Mutations in a minibinder against a class II aldolase

The target is a class II aldolase from Chloroflexota.

Target sequence: MGKWDDERQELLEAILAVDSLGLVSGASGNLSMRLEQKDSYGSILITPSQIPYSTIQISDLMVVNLHGDILEGQLTLSTETPMHLALYKHSSHIKAVVHTHSIYASALAVSGVELPPIVDELVVSVGGGVRVSEYAMPGSNELAENVCNSLEDRKAVLIRNHGLIGVGRSLSEAVNVCQLVERACQIYAIANSLGNVNVLSDDIVEMERRLFLGNLQ

Starting binder sequence: RRRRDDDDDDSDIADAYTANYYRNQRRLRAAIPLLYKAYKGGDFDDDALRALVRLFDSDDDDDDDFRRRRR

Modelled complex:
Amino acid sequence: MGKWDDERQELLEAILAVDSLGLVSGASGNLSMRLEQKDSYGSILITPSQIPYSTIQISDLMVVNLHGDILEGQLTLSTETPMHLALYKHSSHIKAVVHTHSIYASALAVSGVELPPIVDELVVSVGGGVRVSEYAMPGSNELAENVCNSLEDRKAVLIRNHGLIGVGRSLSEAVNVCQLVERACQIYAIANSLGNVNVLSDDIVEMERRLFLGNLQ
Amino acid sequence: RRRRDDDDDDSDIADAYTANYYRNQRRLRAAIPLLYKAYKGGDFDDDALRALVRLFDSDDDDDDDFRRRRR
Repeated sequence: MGKWDDERQELLEAILAVDSLGLVSGASGNLSMRLEQKDSYGSILITPSQIPYSTIQISDLMVVNLHGDILEGQLTLSTETPMHLALYKHSSHIKAVVHTHSIYASALAVSGVELPPIVDELVVSVGGGVRVSEYAMPGSNELAENVCNSLEDRKAVLIRNHGLIGVGRSLSEAVNVCQLVERACQIYAIANSLGNVNVLSDDIVEMERRLFLGNLQ
Repeated sequence: RRRRDDDDDDSDIADAYTANYYRNQRRLRAAIPLLYKAYKGGDFDDDALRALVRLFDSDDDDDDDFRRRRR
């Protein structure tokens, strides 16, 4: 079919996994991955707008350059494409972006409550707690900027009144980040209802964050 | 439970992602105590950290094998 058939299959498998794991519902959320190219222009493979994930085919996936031009695909781009593009421009280490609307992450995002570093895995895998970006209109360039600003060098960010972004060096890592953050948000919500949340000390976070940063090397 | 009327390739894919997630969690759980031991022992440095990360977090090769096997 196209020269990206292996990548299309990889993205399709991640889409089906995210849907089956309950991290998205119906056509909500979106996933993308960087396509490695020889020229100076990069491109991404991204989910189209408003196609139920249970029915999506590899031919439905779209190729977009970092300027937003459609290179392959006949369907409508996700309105959140500017956010994905901004994330790839934000760091060359980002090879995959997964945007979910999972329940507990969304609960913190709607509440404007940042996820503190409550479990060791969150610090080692994500780089610390998970921040909440400043509000902006969905689909806007301002939202894309706010998401990148709150992400910094970490692998997850909550989008205020919206959902979760997980990023990684692969689709597998980005999905794992979303699974981890969703579980940690659930733990946090339950611990709050029990009346006490013990946050990891600054010294422990600093040590474990060195492991996170070392893995980036 | 020998018969299935429908193709469950989607379920197999989700199972593979779940297995990969728990494998990564087990690797992290094993690495953190070793990090603490090295840190408290006073021998911890950036080279030791880098070696420890490589030993317990070689996800690139695992991700390639995971992706190739896919189903």

All structures and binding outcomes described here are computed by a predictive model, and none is measured.

The first design applies D10->E/A14->V/Y36->F to the binder's first helix, where D10 contacts target L16, A14 grazes target A17, S20 and L21, and Y36 rests on target I204 and M207. It ranks about the same, and the starting sequence remains the working design. E10 hydrogen bonds to target S20, V14 meets target L21, and F36 keeps both tyrosine contacts, suggesting that the hydroxyl matters little.

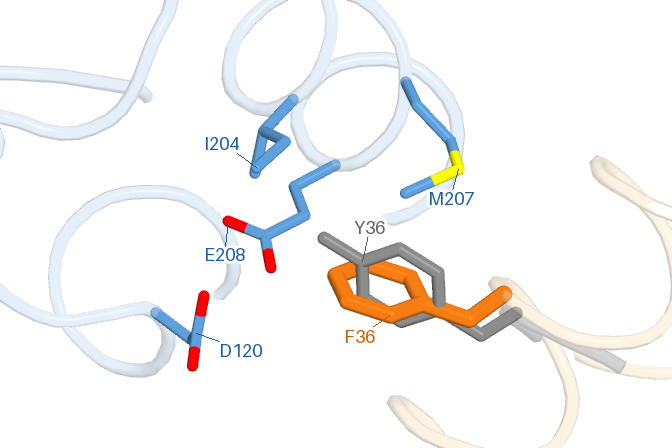
Y36->F near target I204 and M207, with the old side chain gray, the new one orange and target residues blue. In every panel, a dashed line is a polar contact in that particular model; only those that persist from model to model count as bonds in the text.

R29->W/L35->F/Y36->F/D57->E alters both binder helices. R29 forms a salt bridge with target E121, L35 and Y36 cover target I204, M207 and L211, and D57 hydrogen bonds to target N215. Computed binding goes down, and the mutations are dropped. The model cannot place this binder reliably, so the missing positive charge and the bulk at position 35 are only possible causes.

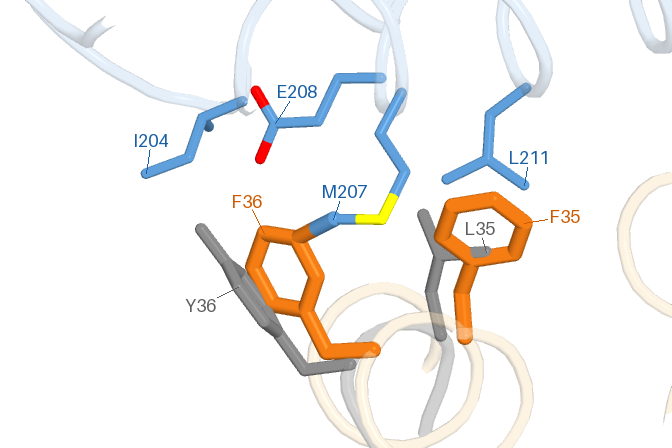
L35->F/Y36->F with target I204, M207, E208 and L211.

In L28->V/Y36->H/D63->E, binder L28 initially contacts target E121 and V124, Y36 contacts target I204 and M207, and loop residue D63 has no lasting partner. The result ranks better and becomes the working design. V28 keeps its contacts, H36 retains target M207, and E63 hydrogen bonds to target S170 and S172. Binder L52 also reaches target L211. The new loop attachment may help, though no mutation is tested alone.

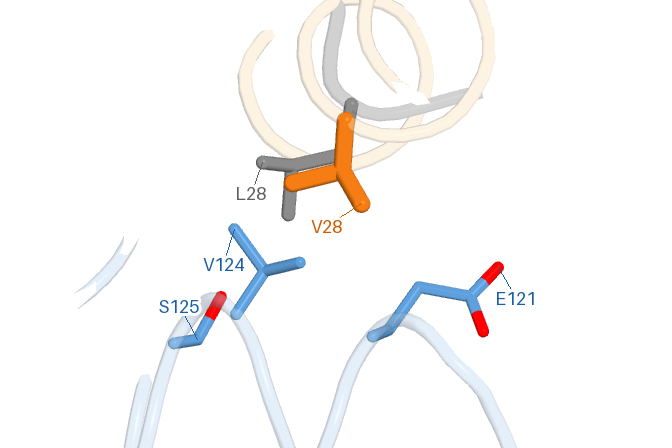
L28->V with target E121, V124 and S125.

Y17->F/Y21->M/Q25->D changes successive turns of the first helix. Binder Y17 lies against target A14, A17, S172 and V175, Y21 against target N176, Q179 and L180, and Q25 against target E121. By the model, this design is far less likely to bind, and it is discarded. Its placement is too uncertain to assign contacts. Losing the Y21 ring and putting an acid near target E121 are both plausible costs.

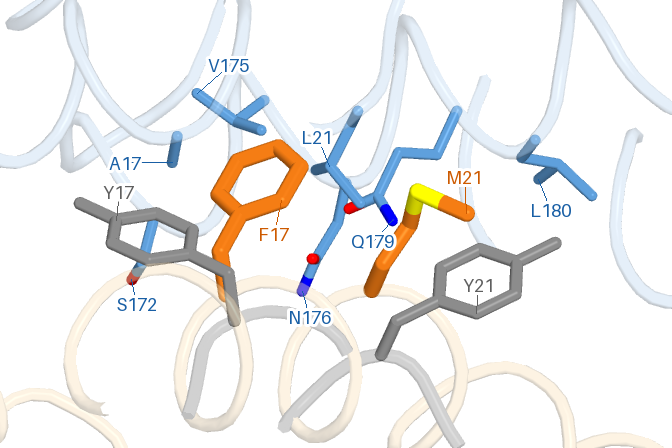
Y17->F/Y21->M laid onto the earlier design's pose, with target A17, V175, N176, Q179 and L180.

Before D5->V/D10->P/D57->N/E63->G, binder D5 and D57 have no steady partners, D10 brushes target L16, and E63 hydrogen bonds to target S170 and S172. Computed binding goes up, and all four mutations are kept. N57 hydrogen bonds to the backbone of target G214 and contacts N215, while G63 holds target S172 through its own backbone. V5 stays free and P10 skims target S20. Shedding four negative charges may also suit a target surface with several acids.

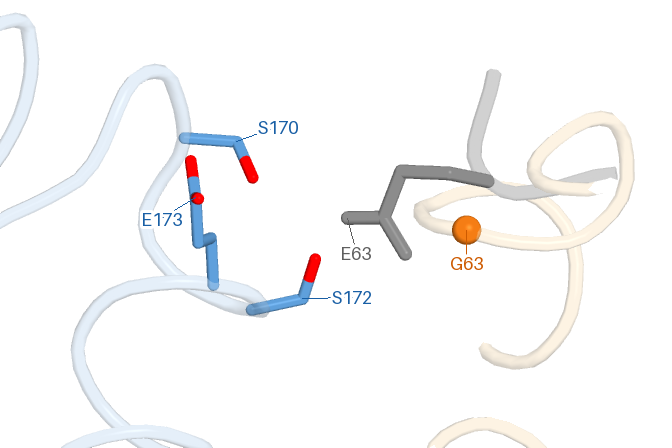
E63->G with target S170, S172 and E173.

Y17->W/Y21->W/F56->R/F66->L replaces four binder aromatics. Y17 contacts target A17, S172 and V175, Y21 contacts target Q179, L180 and R183, and F56 and F66 meet target V124 and S172, respectively. The design is inferior by the score and is set aside. W17 spreads more widely and W21 trades target R183 for N176, but R56 and L66 make only glancing contact. The binder shifts, perhaps to accommodate the larger rings.

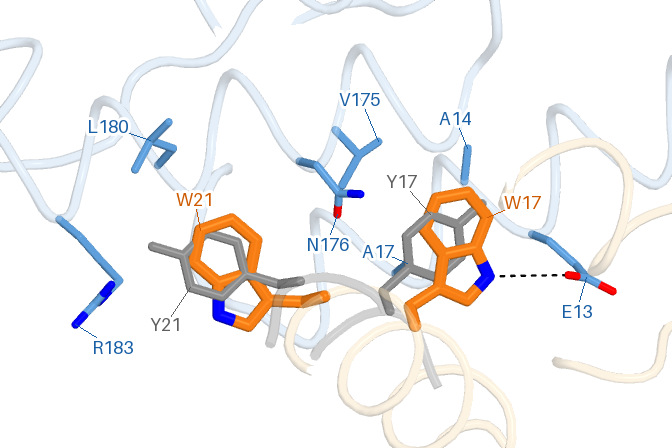
Y17->W/Y21->W with target E13, A17, V175, N176, L180 and R183.

In Y22->W/Q25->L/R67->K, binder Y22 lightly touches target R183, Q25 grazes target E121 and L180, and loop residue R67 leans on target E10. The design ranks worse and is not kept. W22 remains peripheral, L25 sits against target E121, and K67 has no stable partner. The lost loop contact may contribute, with little in return from the larger ring.

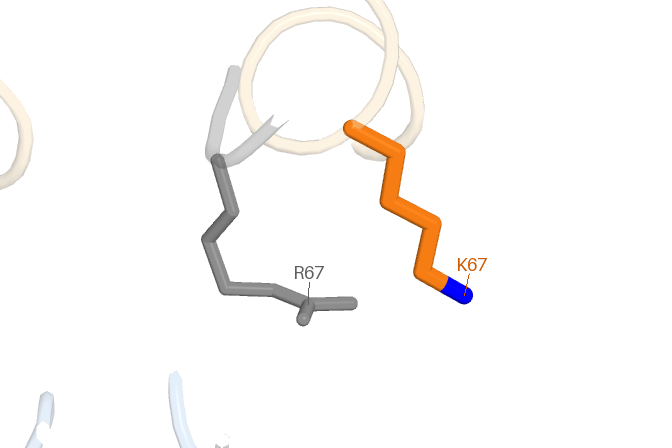
R67->K, with the old binder laid onto the new pose and no target residue close enough to draw.

Q25->M/D60->N/F66->I revisits binder Q25, at the edge of target E121 and L180, along with loop residues D60, near target R169, and F66, against target S172. Computed binding is essentially unchanged, so the working design stands. M25 contacts target E121 and N60 hydrogen bonds to target N215, while I66 only skims target S172. These gains and losses may cancel.

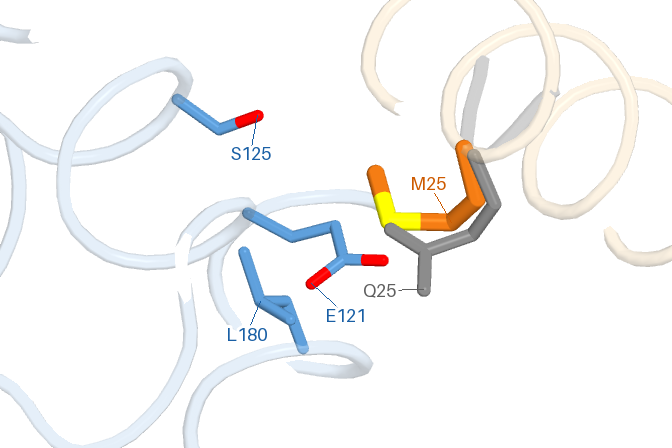
Q25->M with target E121, S125 and L180.

N24->H/L49->V/F56->I involves both helices. Binder N24 and L49 make faint contact with target N176 and R210, respectively, and F56 rests on target V124. The design is superior by the score and becomes the working design. H24 stays marginal, V49 settles against target R210, and I56 meets target L211. Binder N20, Y21 and I32 regain target S172, N176 and V124, respectively. Smaller branched residues on the second helix may let both helices seat better.

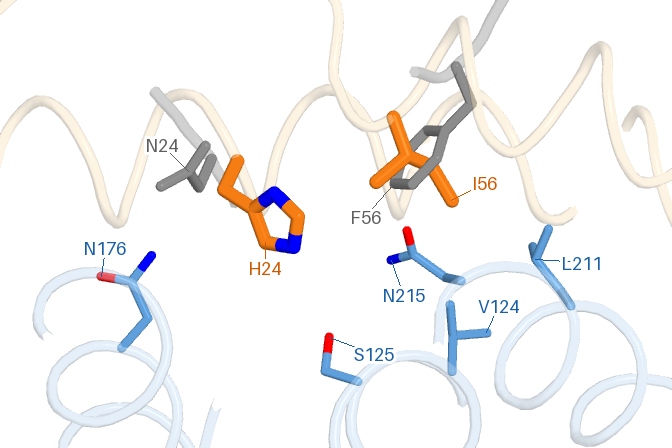
F56->I/N24->H with target V124, S125, N176 and L211, the old binder laid onto the new pose.

In Y21->L/A31->M, binder Y21 covers target N176, Q179 and L180, and A31 just reaches target L211. Computed binding goes down sharply, and the pair is rejected. L21 keeps target N176 and Q179 but loses L180, and M31 finds no steady contact. Leucine offers neither the reach of a ring nor a polar group for this largely polar patch, which may explain the drop, although M31 could share responsibility.

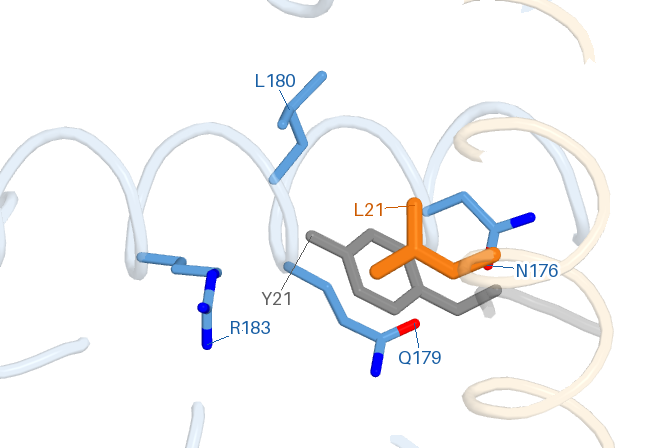
Y21->L with target N176, Q179, L180 and R183.

P10->L/R29->S/Y39->W/F44->Q replaces binder P10, near target S20, R29, paired with target E121, Y39, on target M207, and F44, on target R210. The model finds this design less likely to bind, and it is dropped. L10 meets target L16, S29 hydrogen bonds to target E121, W39 adds target R210, and the Q44 backbone bonds to that same arginine. These contacts may not repay the loss of the salt bridge and the F44 ring.

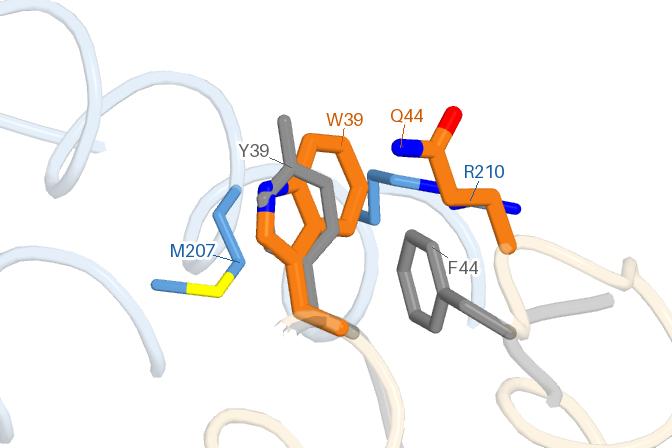
Y39->W/F44->Q with target M207 and R210.

Before N20->W/Y21->D/G41->A/F44->L, binder N20 hydrogen bonds to target S172, Y21 covers target N176, Q179 and L180, G41 is free, and F44 contacts target R210. The design ranks level with the working design, which is retained. W20 lies across target S172, E173 and N176, while D21 hydrogen bonds to target N176 and forms a salt bridge with R183. A41 stays free, and L44 keeps target R210, adding a backbone hydrogen bond. Polar bonds and a neighbouring ring may together compensate for the tyrosine.

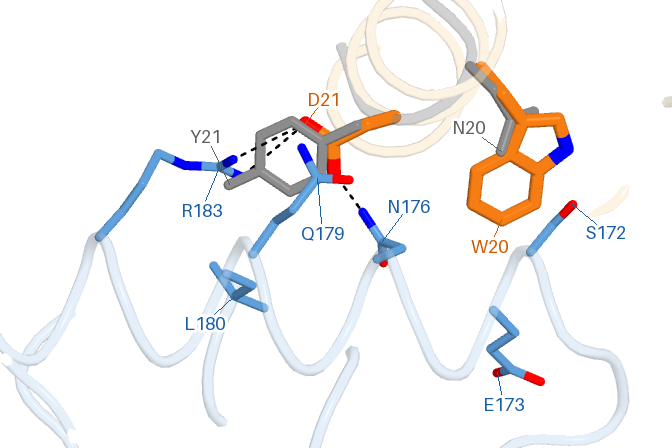
Y21->D/N20->W with target S172, E173, N176 and R183.

In S11->Q/L35->Y, binder S11 grazes target S20, and L35 sits among target M207, E208 and L211. The design is inferior by the score and is discarded. Q11 remains marginal, while Y35 contacts target M207 and L211 and hydrogen bonds to the M207 backbone. The contacts do not clearly explain the decline, though a ring may be too bulky here.

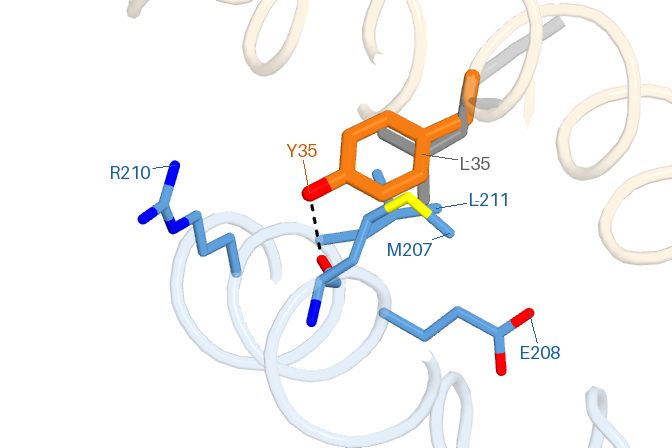
L35->Y with target M207, E208, R210 and L211.

R29->K/L35->V/F44->H changes the same binder leucine, together with R29, which lies along target E121 and pairs with its charge, and F44, on target R210. Computed binding goes down, and the working design stays. K29 preserves the salt bridge but not the packing, V35 keeps only target L211, and H44 hardly reaches target R210. Looser packing at positions 29 and 44 may be responsible, as may valine's low preference for helices.

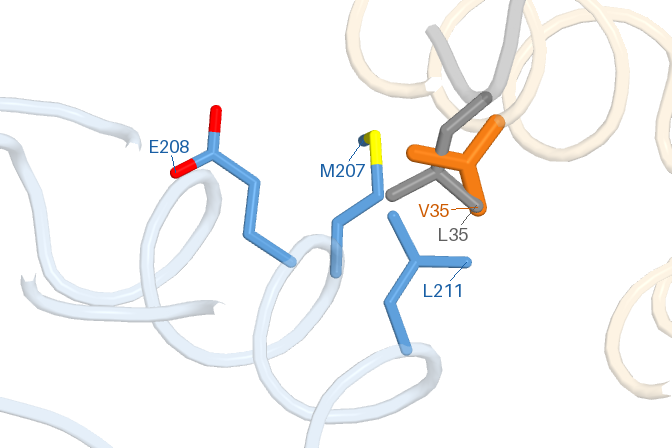
L35->V with target M207, E208 and L211.

T18->L/L35->A pairs a mutation at binder T18, which brushes target L21, with another at L35, against target M207, E208 and L211. This design is more likely to bind, by the model, and is carried forward. Both new residues touch the target only lightly. However, binder H36 gains target I204, and F44 gains target L211 and a backbone hydrogen bond to R210, while binder I56 leaves L211. A small, helix-favoring alanine may let its neighbours settle closer, though its effect cannot be separated from that of L18.

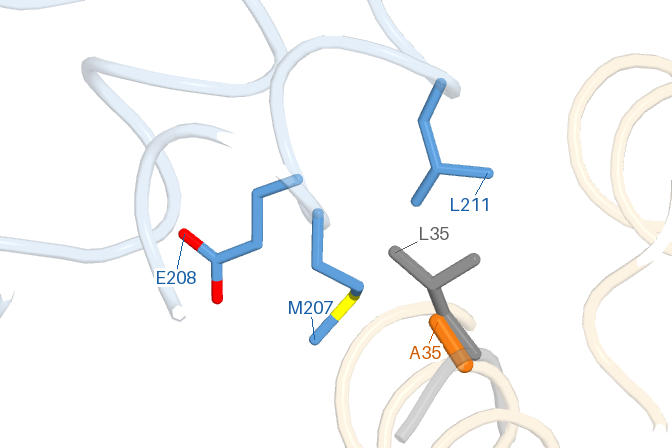
L35->A with target M207, E208 and L211.

In Y17->F/N20->R/D45->N/L52->R, binder Y17 covers target E13, A14, A17 and V175, N20 hydrogen bonds to target S172, D45 skims target R210, and L52 contacts target L211. The design ranks worse and is not adopted. F17 broadens its contacts and N45 remains peripheral, but R20 lacks the hydrogen bond, and R52 brings a charged residue against nonpolar target L211. The two arginines are plausible causes.

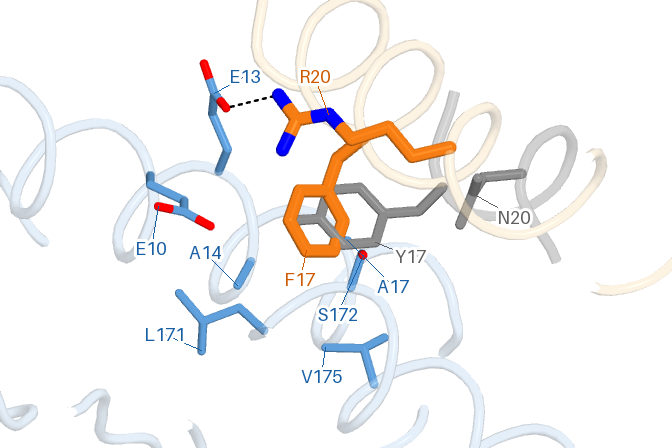
Y17->F/N20->R with target E13, A14, A17, S172 and V175.

Q25->E/V49->Y/L52->F replaces binder Q25, loosely beside target E121, S125 and L180, V49, against target R210 and L211, and L52, also on L211. The design is far inferior by the score and is rejected. E25 places its negative charge near target E121. Both new rings contact target L211, but binder positions 44 and 49 lose target R210, and N20 loses its hydrogen bond. Repulsion and crowding probably both contribute.

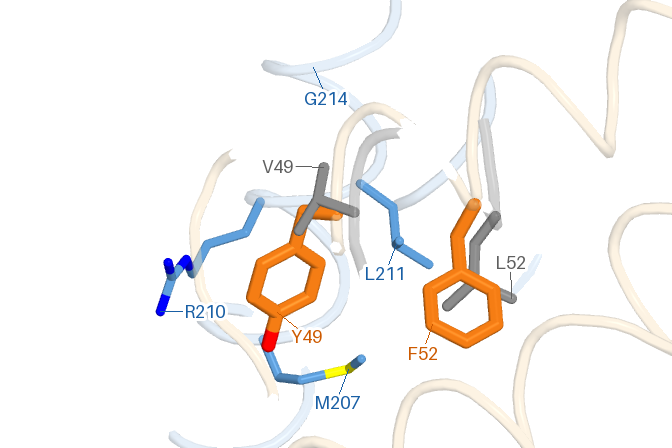
V49->Y/L52->F with target M207, R210, L211 and G214.

The best design overall carries D5->V/D10->P/T18->L/N24->H/L28->V/L35->A/Y36->H/L49->V/F56->I/D57->N/E63->G. It ranks far better than the start, and its interface is predicted with confidence.

Final binder sequence: RRRRVDDDDPSDIADAYLANYYRHQRRVRAAIPLAHKAYKGGDFDDDAVRALVRLINSDDDDGDDFRRRRR

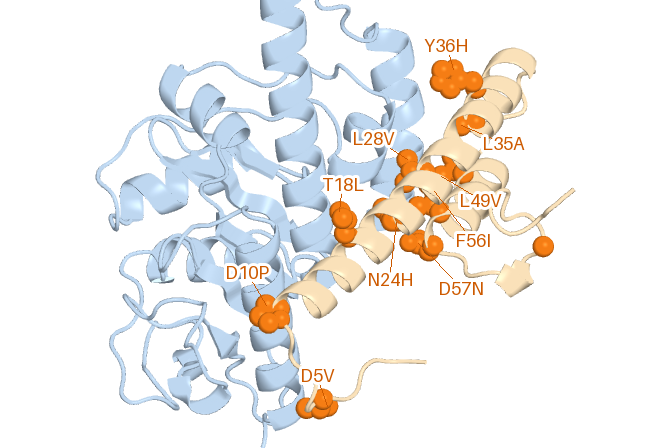
The final complex, with the target pale blue, the binder pale orange and side chains that differ from the start as orange spheres.

Along the binder's first helix, the predictions favor I13 and Y17 over the patch around target E13 and A17, N20 bonded to target S172, and Y21 across target N176, Q179 and L180. Aspartate at 21 is tolerated in a design that also has W20. Further along, they favor aliphatic V28 and I32 against target V124, R29 paired with target E121, a small residue at 35, and H36 and Y39 on target M207, with H36 also hydrogen bonding to target E208.

Around target R210 and L211, the preferred binder has an aromatic F44, an acidic D46 for a salt bridge to R210, and modest aliphatic residues at 49, 52 and 53, followed by N57 to hydrogen bond with target N215. Because the mutations come in groups, individual preferences remain inferences. The predictions disfavor an acid at binder position 25, leucine or methionine at 21, replacement of R29, rings at 35 or 49, and charge or extra bulk at 52.